The target was a bacterial UPF0033 domain-containing protein, or possibly one domain of it. The site lay across several β-strands and an adjoining helical surface, and the binder was an antibody Fv.

Target sequence: MMSGAPEQTVESLDLKGEVCPYTFVKTKLALEELQSGQVLRVIVDNPGSAANVPRSLHSEGHVVVDVTQLNDTDWAITVKKA

Starting design: VH: QVQLQESGPGLVKPSETLSLTCTVSGFSVRKYSIHWVRQAPGKGLEWLGVIFPLGDTYYNTPFTSRLTISVDTSKNQFSLKLSSVTAADTAVYYCARNDNMAFDHWGQGTLVTVSS VL: EIVLTQSPDFQSVTPKEKVTITCRASQSVNNYLHWYQQKPDQSPKLLIKHVNQLQSGIPSRFSGSGSGTDFTLTINSLEAEDAATYYCQQINSYPWTFGQGTKLEIK

Predicted structure:
């Protein structure tokens, strides 16, 4: 009954196979569906997106909490919607 | 086994640049963000900044003009440089690994004293 | 910048007593609040993340609660080795900040 708080579980968005700028555009669209304080975990499989998506999210005012390499090709970007 | 170890000169003269190294083992510098935190003698913890695996940095506001955090992936080392130091910069400096949004491992810290 | 204010700054306590330390944030940090323990001449050690998630290897006498702006660290039956300084930390927004610390001493 306490669902709907800003501290909900982390949403996940799998963007393996996508490239910039579509990885950022799709991340931005997913964040628009969230409320302030909610967290999105985005999976990308290329170093360009792993570098540029966090920078773009930060420049738009979101909080990039972490960037974690999952394996040799995949990265998880954890971002909190501002 | 995850380990972080800070090293540096211990004593730095006013107006000069404080330069520290954090050497890590048990994990790859490319897989975790590293934060720097300092603690003046008898005082609390002060967050200085973060470097992400691909090199981006965020710095605490008072330090944006003086602080540089960098990484040398070939040496598994992170570096901190703080320019134009004063006695107020005397502190124990820590590097810490961020994992799952918290600092799960810290170095032992290294004391830097700014004195003539 | 989010300021974290801890209370009390210092407390002298008797073993086996319950100890409560509070942390108040200047604005909501949701559940993005952690607790660290720092013993004399040692590095900080992570105790609890995200308000109430006790880290592996930390005794069950430690617990955390709260949300938004008001948070509490509780030690239900204090032991001598718990003499330390305790810090809350918010990771809701940059810059990340710590409370000023609460020092516990054993009577």
């Amino acid at each position: 009954m306490m669902s709907g708080a800003p501290e909900q579980t982390v949403e996940s968005l799998d963007l393996k196979g996508e490239v910039c700028p579509y990885t950022f555009v799709k991340t931005k669209l997913a964040l628009e569906e969230l409320q302030s304080g909610q967290v999105l975990r985005v999976i990308v499989d290329n170093p360009g997106s792993a570098a540029n998506v966090p920078r773009s999210l930060h420049s738009e005012g979101h909080v990039v909490v972490d960037v974690t390499q999952l394996n040799d090709t995949d990265w998880a970007i954890t971002v909190k919607k501002a | 086994q995850v380990q972080l170890q800070e090293s540096g000169p211990g004593l730095v003269k006013p107006s000069e640049t404080l330069s520290l190294t954090c050497t890590v083992s048990g994990f790859s510098v490319r897989k975790y963000s590293i934060h720097w935190v300092r603690q003046a003698p008898g005082k609390g913890l002060e967050w200085l900044g973060v470097i992400f695996p691909l090199g981006d940095t965020y710095y605490n506001t008072p330090f944006t003009s003086r602080l540089t955090i960098s990484v040398d992936t070939s040496k598994n080392q992170f570096s901190l440089k703080l320019s134009s130091v004063t006695a107020a910069d005397t502190a124990v400096y820590y590097c810490a690994r961020n994992d799952n949004m918290a600092f799960d491992h810290w170095g032992q810290g290294t004391l830097v004293t700014v004195s003539s | 910048e989010i300021v974290l204010t801890q209370s009390p700054d210092f407390q002298s306590v008797t073993p086996k007593e319950k100890v409560t330390i509070t942390c108040r944030a200047s604005q909501s940090v949701n559940n993005y609040l952690h607790w660290y323990q720092q013993k004399p001449d040692q590095s900080p050690k992570l105790l609890i993340k995200h308000v109430n998630q006790l880290q592996s290897g930390i005794p069950s006498r430690f617990s955390g609660s709260g949300s938004g702006t008001d948070f509490t660290l509780t030690i239900n039956s204090l032991e001598a080795e718990d003499a330390a300084t305790y810090y809350c930390q918010q990771i809701n927004s940059y810059p990340w900040t710590f409370g000023q610390g609460t020092k516990l001493e054993i009577k």

All structures and binding outcomes described here were computed, not measured. Heavy- and light-chain residues carry the prefixes H: and L:, target residues carry none, and numbering is sequential along each chain rather than by an antibody scheme.

In the starting model, the heavy chain met strand residues V64 to V67 and Q69, along with helical residues A50, A51, R55 and H58. The light chain met G37, V39, V63, V64 and K80. Each trial was built on and compared with the incumbent, the best design up to that point.

Trial 1, H:N98L in CDR-H3, made the modelled interaction much stronger and became the incumbent. The asparagine had only grazed V65 and D66, whereas leucine packed against both. Better nonpolar coverage of this strand probably outweighed the lost contact between H:F52 and V64.

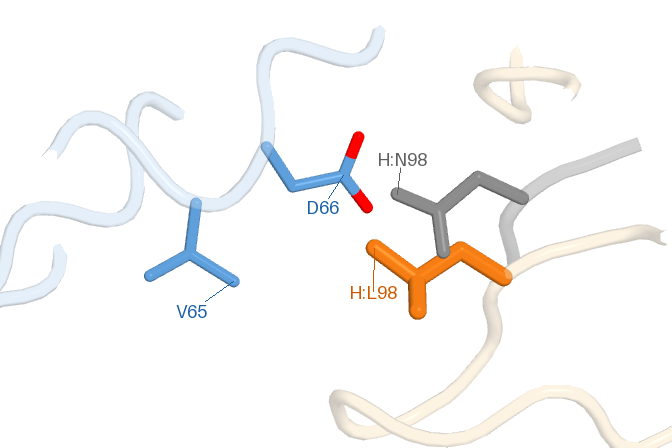
H:N98L beside V65 and D66, with the old side chain in gray, the new one in orange and target residues in blue. Here and below, any dashes link polar atoms that lie close in one sampled model; the text goes by what most predictions agree on, which may be fewer bonds.

Trial 2 introduced H:R30N/H:Y58T in CDR-H1 and CDR-H2, and the modelled interaction got weaker. Either residue at H:30 merely brushed Q69, but threonine gave up the tyrosine's hydrogen bond and packing with H58. H:L54 gained P47, while H:D56 stopped packing against R55. The missing tyrosine was the likelier cause, although the replacements were not separated.

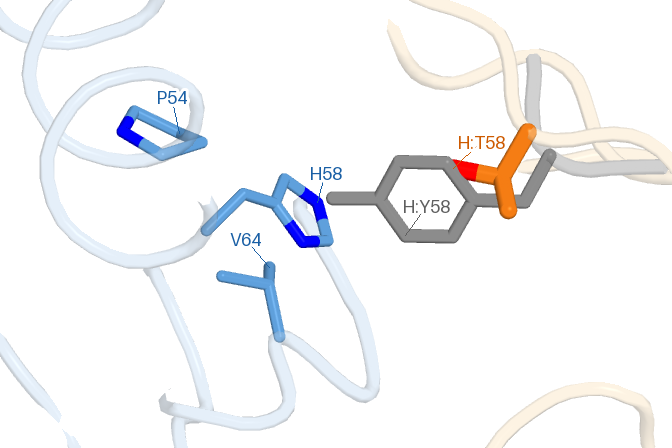
H:Y58T with target residues P54, H58 and V64.

In trial 3, H:Y58L weakened the modelled interaction. Leucine still lay against H58 but could not hydrogen-bond to it, suggesting that aliphatic contact was an incomplete substitute for the phenol ring.

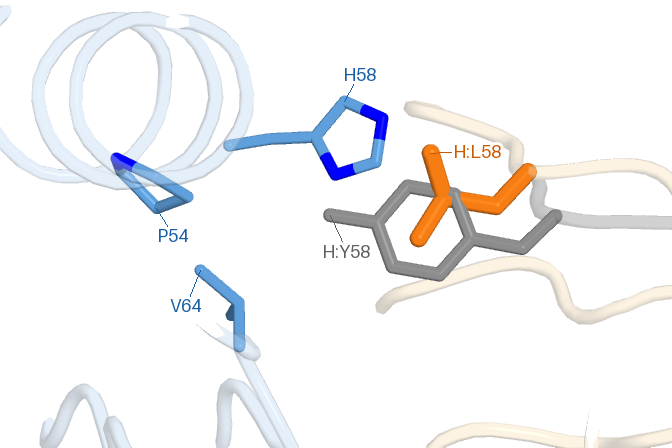
H:Y58L with target residues P54, H58 and V64.

Trial 4, H:Y32D in CDR-H1, gave a weaker modelled interaction. The tyrosine had no persistent target contact, and aspartate scarcely reached T68, although H:F52 regained V64. These contacts did not explain the decline.

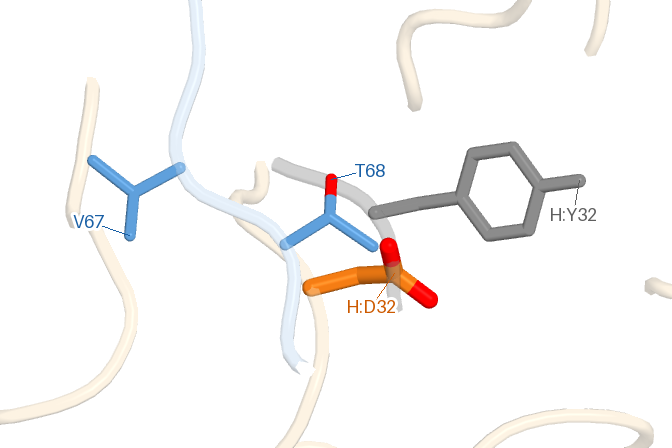
H:Y32D near target residues V67 and T68.

With L:I91D in CDR-L3, trial 5 produced a much weaker modelled interaction. Isoleucine had hardly touched K80, whereas aspartate formed a salt bridge and a backbone hydrogen bond with it. However, L:N92 lost both of its hydrogen bonds to K80, and H:F52 exchanged V67 for V64. The new charge pair apparently did not repay the disruption of existing bonds.

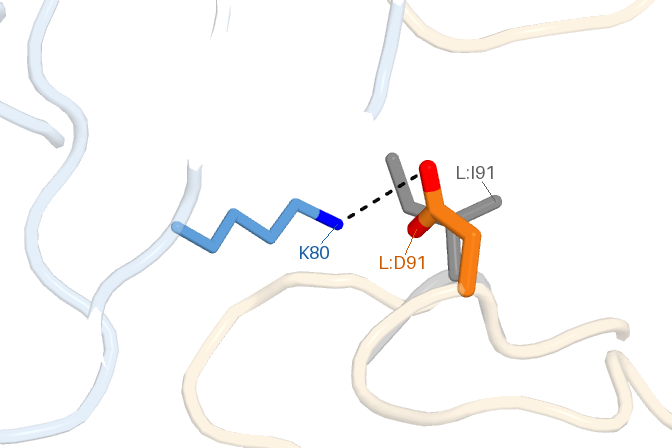
L:I91D beside target residue K80.

Trial 6, L:Y32F in CDR-L1, strengthened the modelled interaction and was carried forward with H:N98L. Removing the hydroxyl ended the contact with G37, including a hydrogen bond to its backbone, while the ring stayed against V39 and K80. That bond may have been worth less than the cost of stripping water from the hydroxyl, but the contacts alone did not account for the gain.

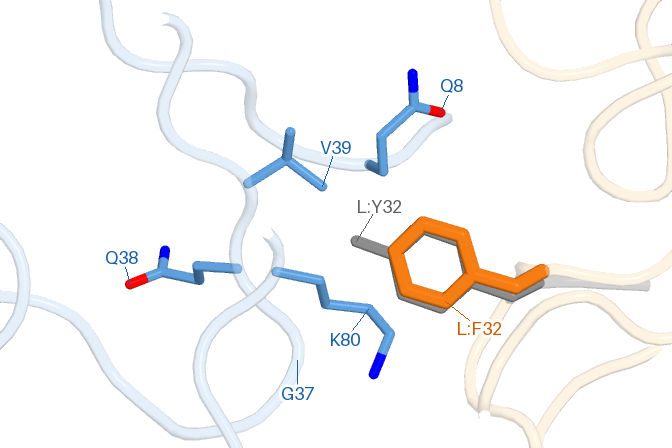
L:Y32F among target residues Q8, G37, V39 and K80.

In trial 7, H:F52S in CDR-H2 left the modelled interaction much weaker. Phenylalanine had rested on D66 and V67. Serine instead hydrogen-bonded to the V64 backbone, and the antibody adopted a different pose, which suggested that the ring helped to seat it on the strand.

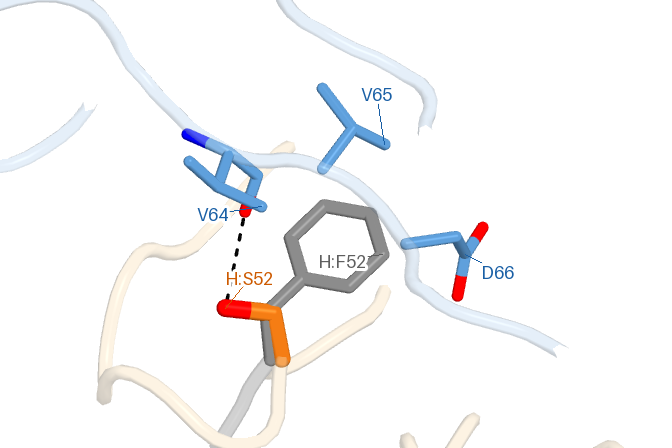
H:F52S near V64, V65 and D66, with the old binder superimposed on the new pose.

Trial 8 revisited CDR-H3 with H:L98Q, and the modelled interaction weakened. Leucine's packing against D66 gave way to hydrogen bonds with D66 and the V65 backbone. The Q69 contacts passed from H:K31 to H:R30, H:L54 lost A51, and H:F52 regained V64. Since both asparagine and glutamine fared worse than leucine, this position appeared to prefer a nonpolar side chain.

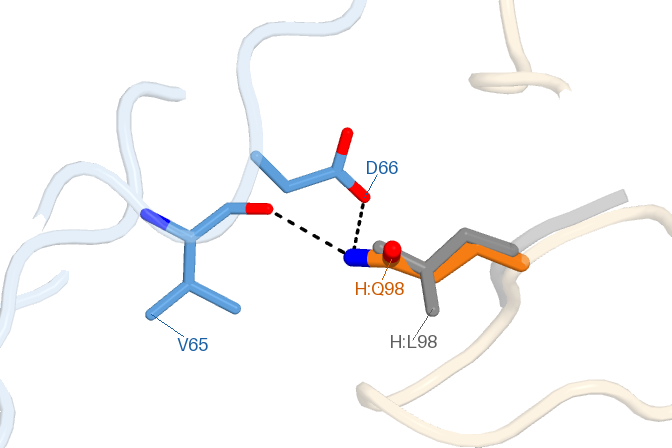
H:L98Q beside target residues V65 and D66.

Trial 9, L:Y94L in CDR-L3, greatly weakened the modelled interaction. Tyrosine had packed against V63 and hydrogen-bonded to the V64 backbone, while the shorter leucine only skimmed H58 and V63. New contacts of H:F52 with V64, L:I91 with K80 and L:W96 with V63 evidently did not compensate.

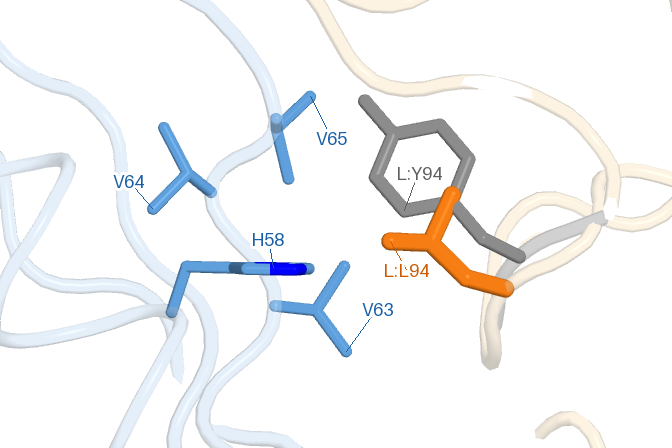
L:Y94L with target residues H58, V63, V64 and V65.

After H:L54M in CDR-H2, in trial 10, the modelled interaction was essentially unchanged, and the incumbent was retained. Leucine had covered A50 and A51, and methionine kept only A51. This small helical patch seemed to tolerate either hydrophobic side chain.

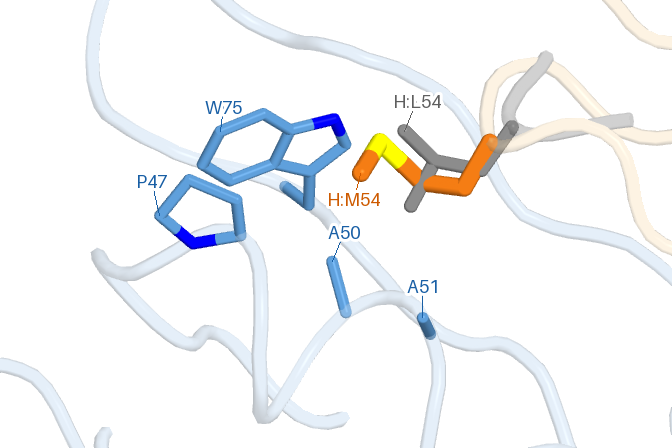
H:L54M among target residues P47, A50, A51 and W75.

L:Y94W, in trial 11, made the modelled interaction much weaker. Tryptophan preserved the packing with V63, and H:F52 picked up V64, but the hydrogen bond to the V64 backbone disappeared. The larger ring presumably could not place its donor where the tyrosine hydroxyl had been.

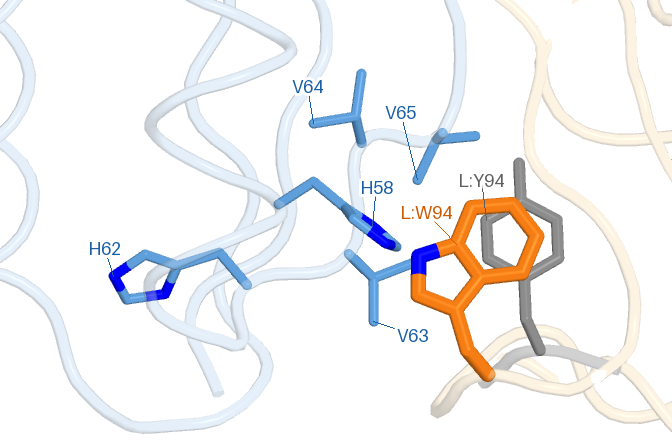
L:Y94W with target residues H58 and H62 to V65.

Trial 12 tested H:F52E and returned a much weaker modelled interaction. No reliable pose emerged, so the new contacts could not be assigned. Exchanging the ring that covered D66 and V67 for a carboxylate plausibly removed packing and brought two negative charges together.

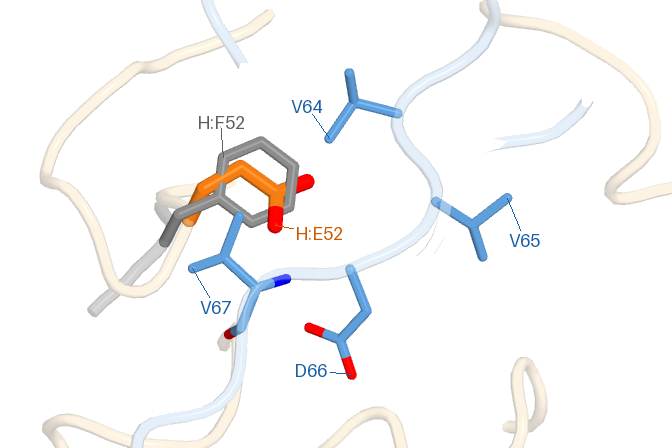
H:F52E superimposed on the incumbent's pose, beside V64 to V67.

In trial 13, L:Y94H weakened the modelled interaction. Histidine kept contact with V63 but did not bond to the V64 backbone. Elsewhere, H:F52 gained V64, H:L54 gained W75, and H:D56 lost its packing with R55. The penalty was smaller than with leucine or tryptophan, for reasons the contacts left unclear.

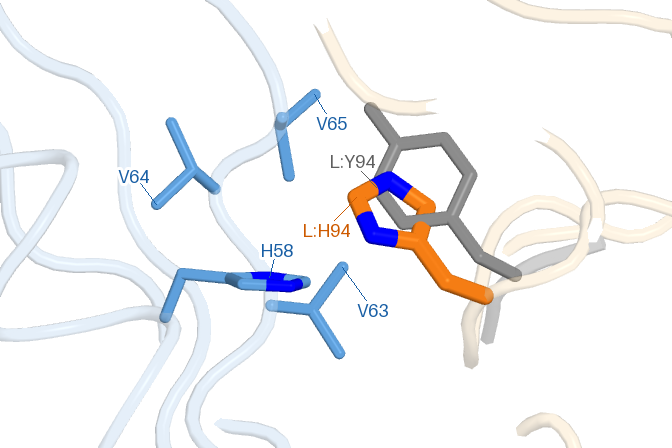
L:Y94H with target residues H58, V63, V64 and V65.

Trial 14, H:Y58S, resulted in a much weaker modelled interaction. The incumbent's tyrosine lay against H58, whereas serine made no lasting target contact, probably because it was too short. The backbone hydrogen bond between H:K31 and Q69 was also lost.

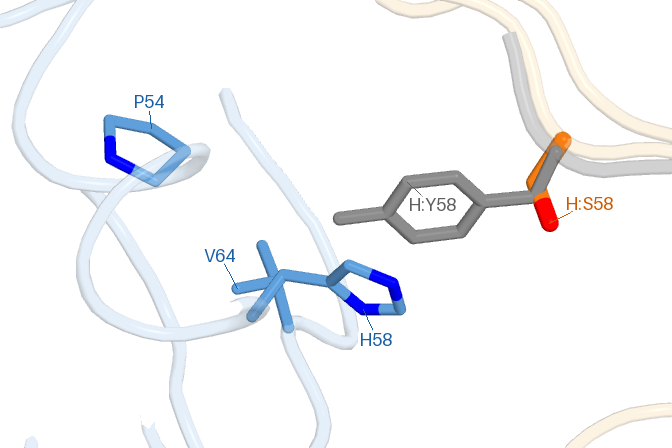
H:Y58S with target residues P54, H58 and V64.

When trial 15 introduced L:Y94F, the modelled interaction got much weaker. The ring still met V63, and H:F52 gained V64, but the hydrogen bond to the V64 backbone was gone. Because only the hydroxyl had been removed, this was the clearest indication that the bond mattered. The same chemical change had helped at L:32, so a hydroxyl's value depended on its setting.

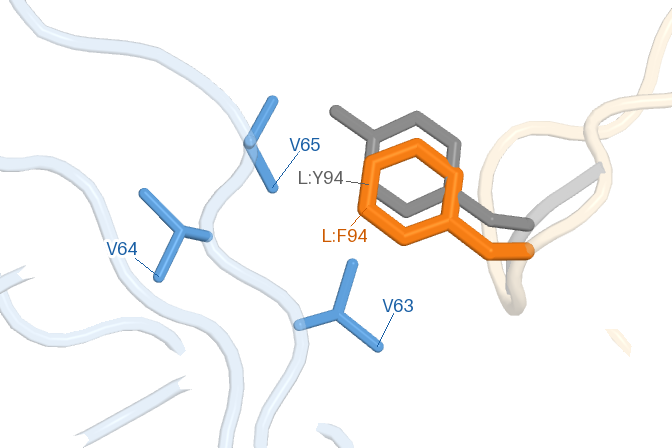
L:Y94F beside target residues V63, V64 and V65.

H:Y58R, in trial 16, greatly weakened the modelled interaction. The complex could not be placed with confidence, leaving arginine's contacts unknown. A flexible cation was presumably a poor substitute for the ring that had rested on H58.

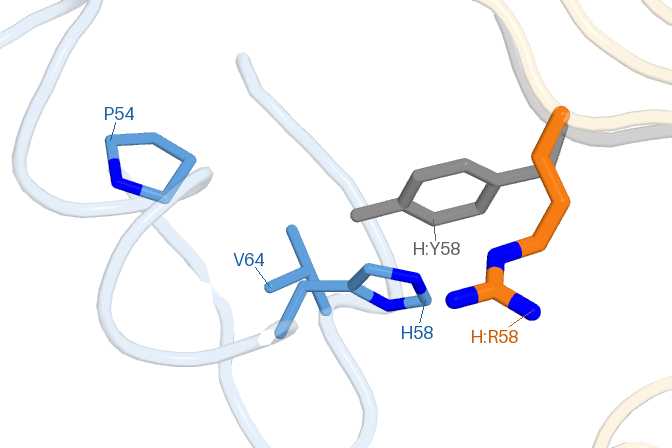
H:Y58R superimposed on the incumbent's pose, near P54, H58 and V64.

Trial 17, H:F52R, gave a much weaker modelled interaction. The pose was again uncertain, even though arginine could in principle have paired with D66. Together with the serine and glutamate results, this suggested that the surface at D66 and V67 favored nonpolar bulk over polarity or either charge.

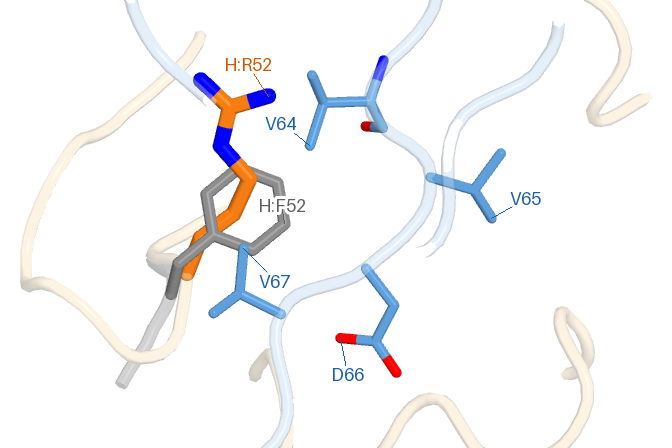
H:F52R superimposed on the incumbent's pose, beside V64 to V67.

Trial 18 combined H:K31S/H:D56M in CDR-H1 and CDR-H2; the modelled interaction got stronger, and both replacements were kept. Serine retained the backbone-to-backbone hydrogen bond with Q69 but not the lysine's packing. Methionine gave up the aspartate's salt bridge with R55 and spread across P54, R55 and H58. H:F52 also gained V64 and V65, and H:L54 gained W75. Broader packing was a plausible explanation, but neither replacement was tested alone.

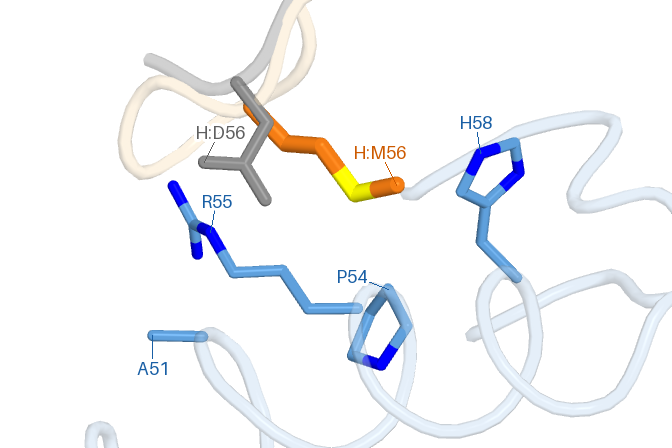
H:D56M among target residues A51, P54, R55 and H58.

The best design overall carried H:K31S/H:D56M/H:N98L/L:Y32F. Its modelled interaction was much stronger than that of the starting design, and its interface was predicted with confidence.

Final design: VH: QVQLQESGPGLVKPSETLSLTCTVSGFSVRSYSIHWVRQAPGKGLEWLGVIFPLGMTYYNTPFTSRLTISVDTSKNQFSLKLSSVTAADTAVYYCARLDNMAFDHWGQGTLVTVSS VL: EIVLTQSPDFQSVTPKEKVTITCRASQSVNNFLHWYQQKPDQSPKLLIKHVNQLQSGIPSRFSGSGSGTDFTLTINSLEAEDAATYYCQQINSYPWTFGQGTKLEIK

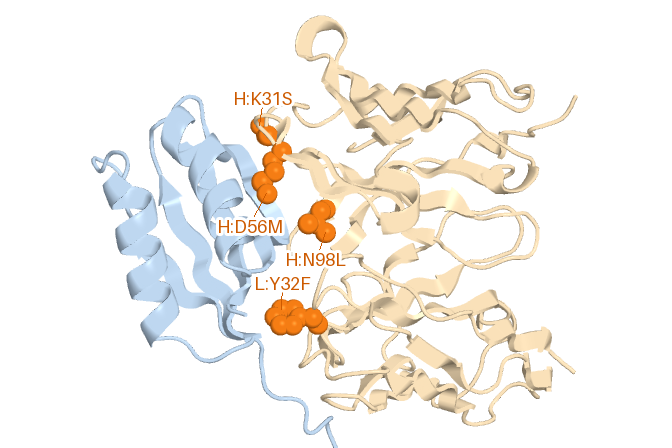
The final complex, with the target in pale blue, the binder in pale orange and side chains that differ from the start as orange spheres.

For this target, the predictions favored nonpolar coverage of the V63 to V67 strand, secured by a few well-placed hydrogen bonds. The clearest preferences were phenylalanine at H:52, leucine at H:98 and tyrosine at L:94, where no tested substitute kept the bond to the V64 backbone. On the helical surface, they favored tyrosine at H:58 against target H58, leucine or methionine at H:54, and methionine at H:56 when accompanied by serine at H:31. Around V39 and K80, they favored phenylalanine at L:32, with the hydrogen bonds from L:N92 to K80 left intact.

The changes to avoid, by the same predictions, were replacing the aromatic residues at H:52, H:58 or L:94, placing an amide at H:98, and introducing aspartate at H:32 or L:91. An added hydrogen bond or salt bridge did not improve predicted binding when it displaced established packing or a neighbor's bonds.